Interviewer: What is the target?

Designer: Dephospho-CoA kinase from Eubacteriales, the enzyme that completes coenzyme A synthesis. The site is a broad surface of helices and loops, mixing hydrophobic and charged side chains. All structures and binding effects here are computed, and none is measured.

Interviewer: The target sequence is: MQNNYILTGSIASGKSSVLKIIAEEGYNTISADDVVKELYEDEEFLKSFKKEIGEKFFTIDKKLDKDKLRETLFKDISLKNSVEAFVHPLVYKKIKEMLLDGFNFIEVPMFFEAREYFLDSKIEIKGIIFVNIDKKIQVSRLMHRNKISEKEAIAMIDTRVTSEEKIKASDYIINNNASEDDLKREVLKTLERINEKAN

The starting nanobody, our first template, is: EVQLVESGGGVVQPGGSLRLSCVASRILFPVAVLAWYRQTPGNQRDWLATISLDGRSAYADSVKGRFTVSRDNAKNTVYLQMNSLRPEDTALYYCRDWDYNYWGQGTLVTVSS

Here is the predicted structure of the unmutated complex.
């Protein structure tokens, strides 16, 4: 009933552009980072947090005091573990609530580097879409975007799970080595293949 | 949001060793890639080493062979083992959550006889 796909990519690969194209084609898209951000502004979540973790982390205005929480979590590993054990299931619950019948595309940055954390969600995944980019283009983008040397950019790429490993572990590959029009054609072709397989 | 705190700095003789620690945390996901930098007065921060969540690492040429980065994920702690220290290693040492660009406050290392 639900056809859930992970969208991930190499660092600096342009996976946000891919997700945008998928959304513009009318599909349900979910960004895991945005879900976390939205959760900390959700009143039901904040009520549960106050009840389970404590009122001391809330201001007079009844808003979560993120600075106080951060300082306390740093100093108290036991509390940090408790907060994570409370928060993680709620993030996964929120993602599940955002899933619709039909196709869902879930952007998970660093999926391969931290996959065990997403797998705890128990969300059934039909496939993994990997956005790939040529290493020379990737290095250039990192240097420009992050204002770092070529050597540092290469180190950031080389300490991650390799593109070869990610390609081997993925069901669909979208290459972003050319123009925006070429990327859109790659995305549309991939969506067509996904739809054909589901029928 | 990430908070990073470095420790382990101090005064050491040339040829000596020190081990720096960086305690890091994020609420939902661990810090996937953590990097070490150092800064001398009047200069930019220099990248030294990087370590990912699964322990893969990379080093700047200036410290390769003398410095080793390692990680204890159960303690959310990354270490920088510094051996064969030289006076030019005197600097303020920082850790950084690379993906989200958060920095620690630094720990001072002084190498002098």
């Amino acid at each position: 009933m639900q056809n859930n796909y992970i969208l991930t990519g190499s660092i600096a690969s342009g996976k946000s552009s891919v997700l945008k194209i998928i959304a513009e084609e009318g599909y349900n898209t979910i960004s895991a980072d945005d879900v976390v951000k939205e959760l900390y502004e959700d009143e039901e979540f904040l009520k549960s947090f106050k009840k389970e973790i404590g009122e001391k982390f809330f201001t007079i205005d009844k808003k979560l005091d993120k600075d106080k929480l951060r300082e306390t979590l740093f100093k108290d590993i036991s509390l940090k573990n408790s907060v994570e054990a409370f928060v993680h299931p709620l993030v996964y619950k929120k993602i599940k609530e955002m899933l619709l019948d039909g196709f869902n595309f879930i952007e998970v940055p660093m999926f391969f580097e931290a996959r065990e954390y997403f797998l705890d969600s128990k969300i059934e995944i039909k496939g993994i879409i990997f956005v790939n980019i040529d290493k020379k283009i990737q290095v250039s983008r990192l240097m420009h975007r992050n204002k770092i040397s070529e050597k540092e950019a290469i180190a950031m790429i080389d300490t991650r799970v390799t593109s070869e490993e990610k390609i081997k572990a993925s069901d669909y590959i979208i290459n972003n080595n050319a123009s925006e029009d070429d990327l859109k054609r790659e995305v549309l072709k991939t969506l067509e293949r996904i739809n054909e397989k589901a029928n | 949001e990430v908070q990073l705190v470095e420790s382990g700095g101090g005064v050491v003789q040339p040829g000596g060793s020190l081990r720096l620690s960086c305690v890091a945390s994020r609420i939902l996901f661990p810090v996937a890639v953590l990097a070490w930098y150092r800064q001398t007065p009047g200069n930019q921060r220099d990248w030294l080493a990087t370590i990912s969540l699964d322990g893969r690492s990379a080093y700047a040429d200036s410290v390769k062979g003398r410095f080793t980065v390692s990680r204890d994920n159960a303690k959310n702690t990354v270490y920088l083992q510094m051996n064969s220290l030289r006076p030019e290693d005197t600097a303020l040492y920082y850790c950084r959550d690379w993906d989200y660009n958060y920095w620690g406050q630094g720990t001072l290392v002084t190498v002098s006889s």

How are they numbered?

Designer: Sequentially along each chain, with no antibody scheme. Replacements are always in the binder, and each mutant is compared with the template, the best design so far.

Interviewer: Does L28→T/P30→V make a better or a worse binder?

Designer: A worse one, by prediction. In CDR1, T28 trades leucine's contact with target V91 for V36 and takes over a backbone hydrogen bond to target H88 from binder I27. V30 still meets target Y117, but binder F29 leaves it. Threonine may be too small and polar here, though either replacement could be responsible.

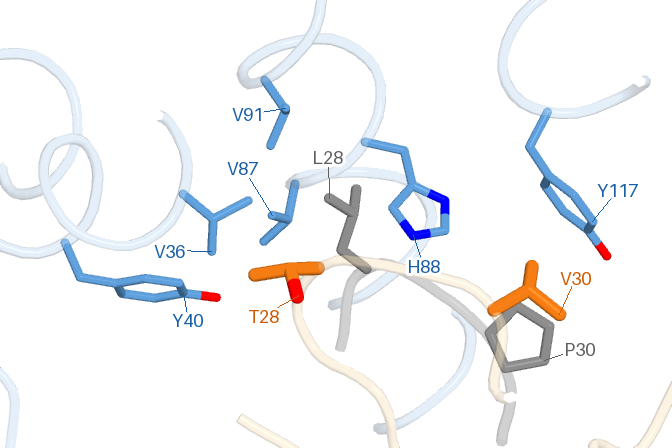
L28→T/P30→V near target V36, H88, V91 and Y117, with old side chains gray, new ones orange and target residues blue. In every panel, a dashed line is a polar contact in that particular model; the text goes by what most predictions agree on, which may be fewer bonds.

Interviewer: A colleague thinks F29→Y/R56→I/W98→L binds more poorly than the template. Is that so?

Designer: Yes, far more poorly in the prediction, which finds no reliable binding arrangement. In the template, F29 rests on target Y117, R56 in CDR2 pairs with target E165, and W98 in CDR3 lies against target I11, L142, N146, I148 and M156. With all three loops altered, I can't single out a cause.

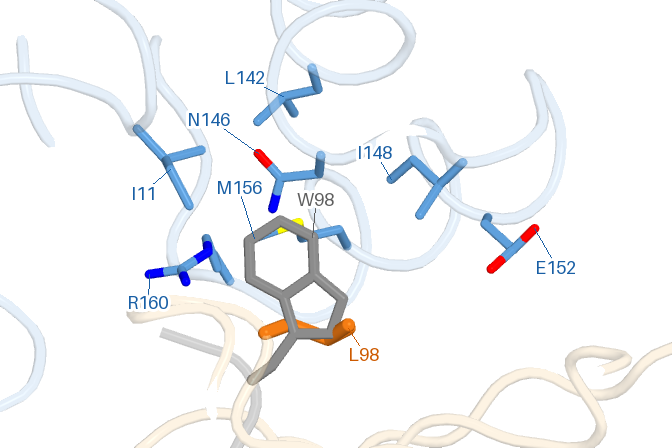
W98→L beside target I11, L142, I148 and M156.

Interviewer: Can D54→E/S57→T/W98→M out-bind the template?

Designer: No, it is predicted to tie, so the template stays. The two CDR2 replacements only graze the target. M98 gives up much of tryptophan's packing and its hydrogen bond to target E152, but keeps target M156. Both M98 and binder R96 gain hydrogen bonds to target N146, which may compensate.

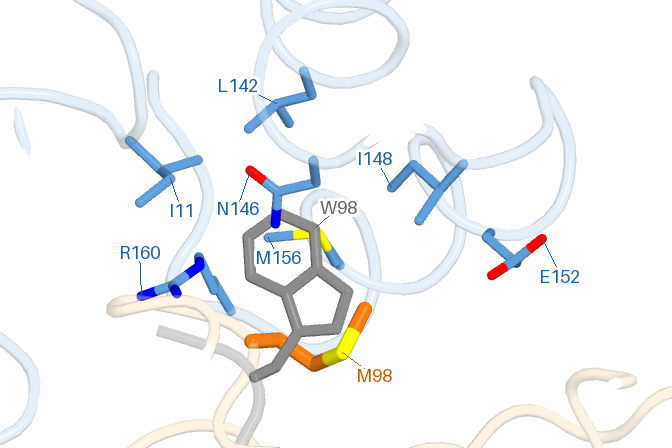
W98→M among target N146, E152 and M156.

Interviewer: Would I regret ordering A35→M/R56→A/R96→Q?

Designer: Probably; predicted binding gets much worse, with no dependable pose. The replacements remove the charges that R56 and R96 offer to target E165 and E152, and add bulk where A35 just brushes target M156. Lost attraction and crowding are both plausible.

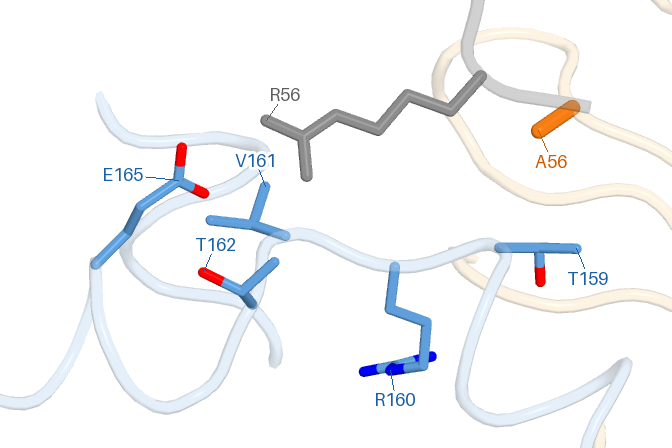
R56→A near target T159, R160 and E165.

Interviewer: In the model, does L53→I/R56→I tighten or loosen the complex?

Designer: It loosens it. Position 53 shifts from target A114 to E113. I56 still leans on target T159, but loses arginine's salt bridge to E165 and hydrogen bond to the R160 backbone. Isoleucine may be a poor fit at either position.

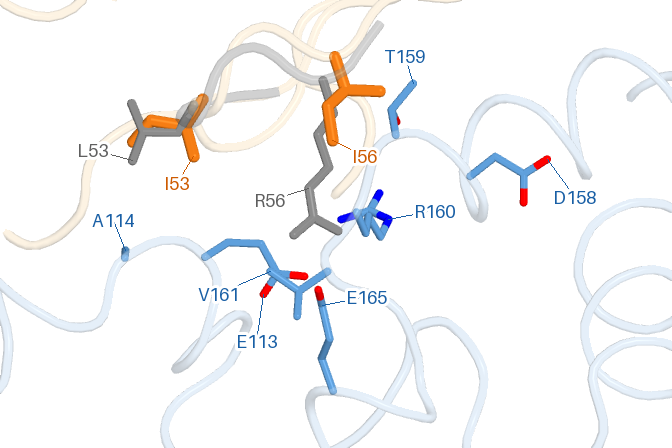
L53→I/R56→I near target E113, A114, T159 and E165.

Interviewer: Does L34→V/R56→G/W98→M disrupt association?

Designer: No, predicted association improves, and this becomes the template. Position 34 has no lasting target contact before or after, and G56 hardly reaches target T159, so the R56 salt bridge is evidently dispensable here. M98 fits against target I148 and M156, while its backbone, binder R96 and binder N101 all engage target N146. Flexible methionine may let CDR3 settle there, but W98→M also appears in the tied mutant, so it can't take sole credit.

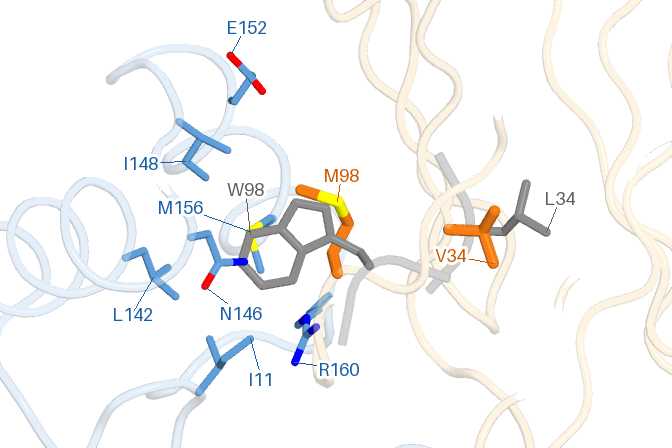
L34→V/W98→M, with target N146, I148 and M156.

Interviewer: Is F29→H/P30→H a better binder or a worse one?

Designer: Much worse, as predicted. In this template, F29 touches target V108, and P30 sits against target A114 and Y117. H29 moves to A114, and H30 hydrogen-bonds to Y117. I infer that one new bond can't repay placing polar rings on a hydrophobic patch and losing proline's rigidity.

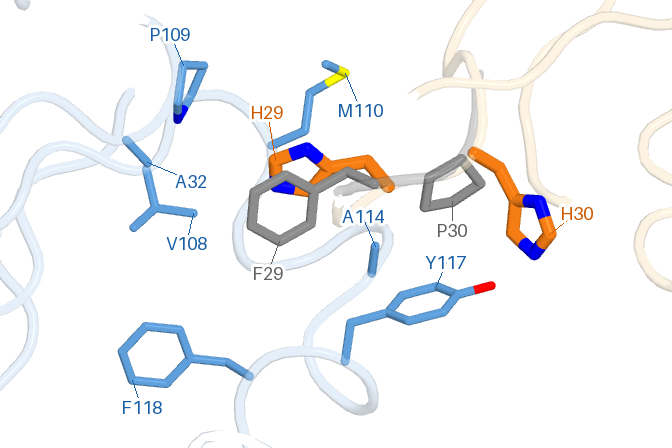
F29→H/P30→H near target V108, A114 and Y117.

Interviewer: My colleague expects F29→L/Y100→E to bind more weakly. Do you agree?

Designer: Yes, the model ranks it lower. L29 loses target V108 and only skims nearby residues. In CDR3, Y100's hydrogen bond to target D33 disappears, and E100 finds no stable partner. Leucine may underfill the space, and D33 may repel the glutamate.

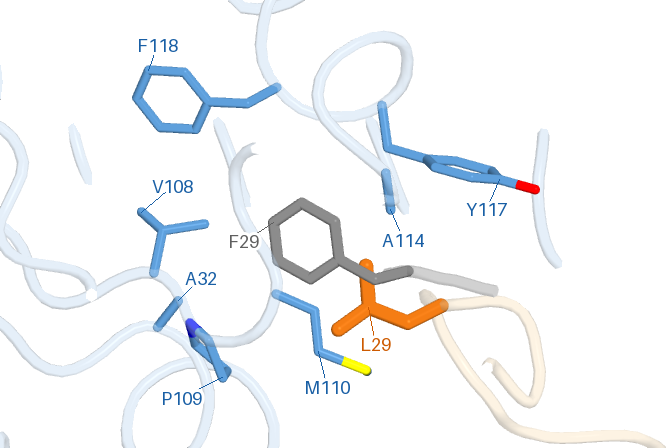
F29→L near target V108, P109, M110 and Y117.

Interviewer: Can D54→E/S57→T beat the current template?

Designer: Yes, it is predicted to, and both are carried forward. Where D54 makes only glancing contact, the longer E54 lies along target R160 and V161 and hydrogen-bonds to the V161 backbone, despite the like charge of target E113 nearby. T57 stays peripheral, so E54 is the likelier contributor. This pair is also in the earlier tie, which suggests that its surroundings matter.

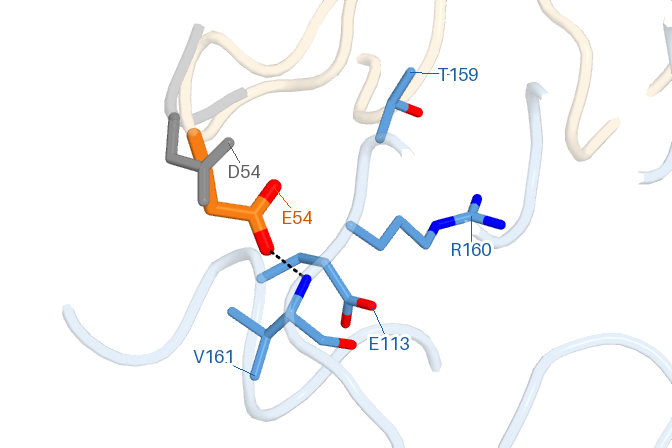
D54→E beside target E113, R160 and V161.

Interviewer: Is F29→V/P30→L/N101→L an order I'd regret?

Designer: Probably, since computed binding falls sharply. F29 now contacts target A32, V108 and M110, and P30 covers target A114 and Y117, yet neither successor holds any steady contact. L101 rests on target N146, but binder R96 loses its bond there. The pose shifts, bringing binder N76 against target K80, perhaps because CDR1 has lost its anchor.

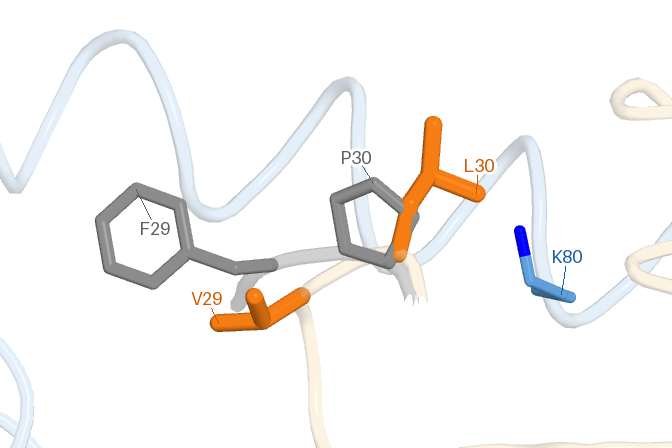
F29→V/P30→L, with the old binder laid onto the new pose and target K80 drawn.

Interviewer: Does R26→K/V33→D/Y100→V tighten or loosen the modelled complex?

Designer: It loosens it greatly. The binder's new D33 gains a salt bridge with target R160, which V33 merely lies against. But the target's own D33 loses both its salt bridge with R26 and its hydrogen bond with Y100. Those losses may outweigh the gain, and the new acid may compete with binder D99 for R160.

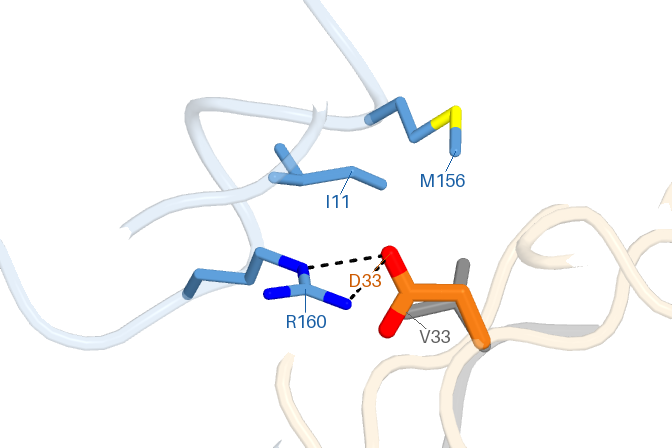
V33→D near target I11, M156 and R160.

Interviewer: Does P30→L/L53→M/G56→D interfere with association?

Designer: Yes, severely in the prediction, which settles on no convincing complex. The mutant changes P30 at target A114 and Y117, L53 at target E113, and G56 near target T159. Exchanging both proline and glycine could reshape two loops, but there are no contacts to confirm that.

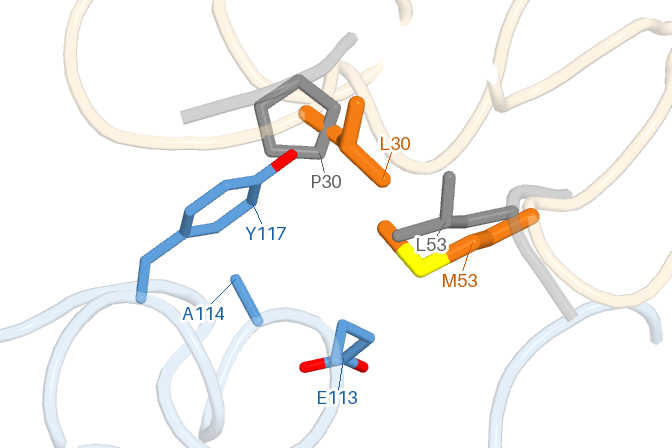
P30→L/L53→M near target E113, A114 and Y117.

Interviewer: Does G56→N/M98→L give a better or worse binder?

Designer: A far worse one, the model says. N56 gains packing and a backbone partner at target T159. L98 keeps target N146 and M156 but loses I148, and binder D99 loses its backbone hydrogen bond to target R145. Branched leucine may fit less well than methionine, or CDR2 may need glycine's freedom.

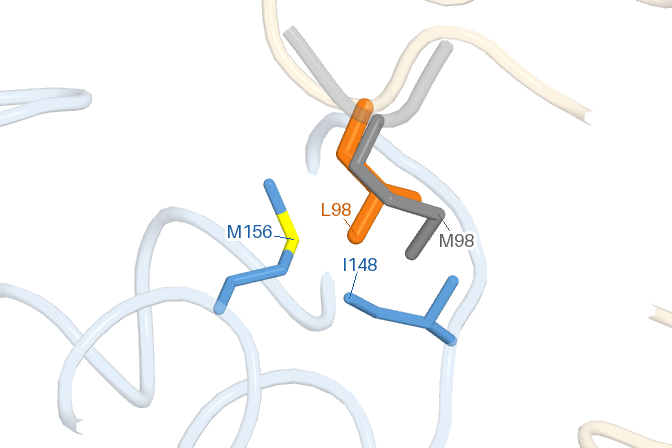
M98→L beside target I148 and M156.

Interviewer: Is my colleague justified in expecting weaker binding from L53→V/G56→S/N101→D?

Designer: Yes, predicted binding is much weaker. V53 stays on target E113, S56 presses on target T159, and D101 remains marginal near target R145 and N146. However, binder E54 loses both its packing and its hydrogen bond at target V161. The CDR2 replacements may move the loop enough to break that grip.

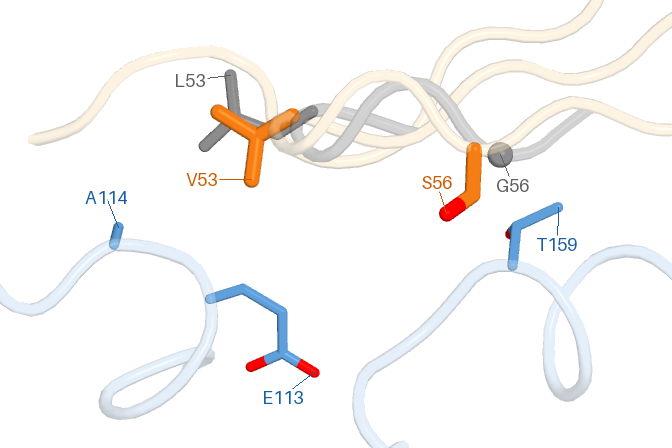
L53→V/G56→S near target E113, A114 and T159.

Interviewer: Can L28→F/A32→P/L53→Y outdo the template?

Designer: Yes, by prediction it can, and it becomes the template. F28 keeps leucine's contacts with target V36, V91 and Y92, trades a backbone hydrogen bond to H88 for packing, and reaches Y117. Binder P32 stays on target M110 and may stiffen CDR1. Y53 spreads from target E113 onto M110 and A114. Fuller aromatic coverage plausibly outweighs the loss of binder Y100's bond to target D33, though no replacement is tested alone.

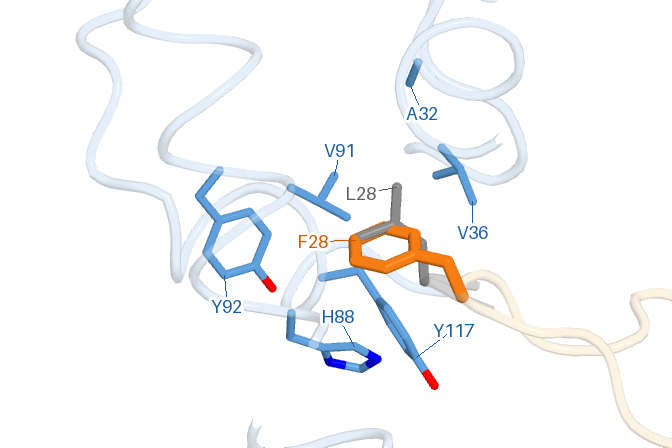
L28→F among target V36, H88, V91, Y92 and Y117.

Interviewer: Would I regret choosing R26→H/S52→G/N101→L?

Designer: Probably; binding is expected to be far worse. H26 loses arginine's salt bridge with target D33. G52 loses serine's hydrogen bond to the target T159 backbone and its packing on T159 and R160, while binder Y53 slips off target M110. L101 gains contact with target N146, apparently too little to compensate.

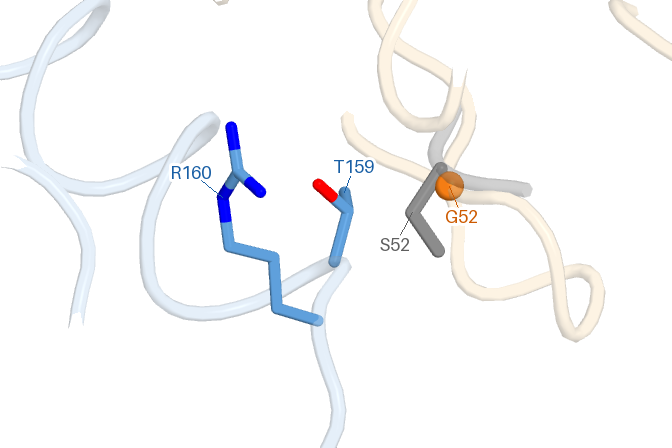
S52→G beside target T159 and R160.

Interviewer: Which design is best overall?

Designer: The one carrying L28→F/A32→P/L34→V/L53→Y/D54→E/R56→G/S57→T/W98→M. Its modelled interface is confident, and it is predicted to bind far better than the start.

Its sequence is: EVQLVESGGGVVQPGGSLRLSCVASRIFFPVPVVAWYRQTPGNQRDWLATISYEGGTAYADSVKGRFTVSRDNAKNTVYLQMNSLRPEDTALYYCRDMDYNYWGQGTLVTVSS

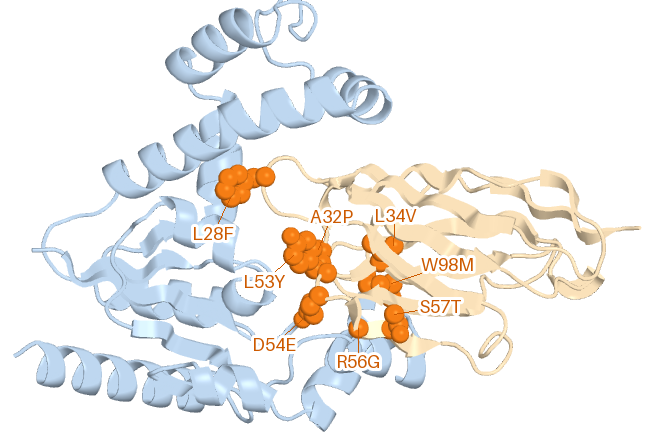
The final complex, with the target pale blue, the binder pale orange and side chains that differ from the start as orange spheres.

Interviewer: So what does this target want from a binder?

Designer: The predictions favor aromatic and rigid residues over the target's hydrophobic surface, from V36, V91 and Y92 across to M110, A114 and Y117. The binder supplies F28, F29, P30, P32 and Y53 there.

Around that, they favor specific polar partners: binder R26 for target D33, S52 and E54 for the backbones of target T159 and V161, R96 for target N146, and D99 for target R160. They also favor glycine at binder position 56 and a flexible methionine at 98, against target I148 and M156. The framework adds support, with V5 and V23 on target F74, and Y37 and W47 on target E152.

They argue against smaller or more polar residues at binder positions 28 and 29, replacing P30, R26 or S52, restoring a side chain at 56, and leucine at 98. A new hydrogen bond or salt bridge is no guarantee of improvement. Because every mutant combines replacements, these preferences for individual positions remain inferences.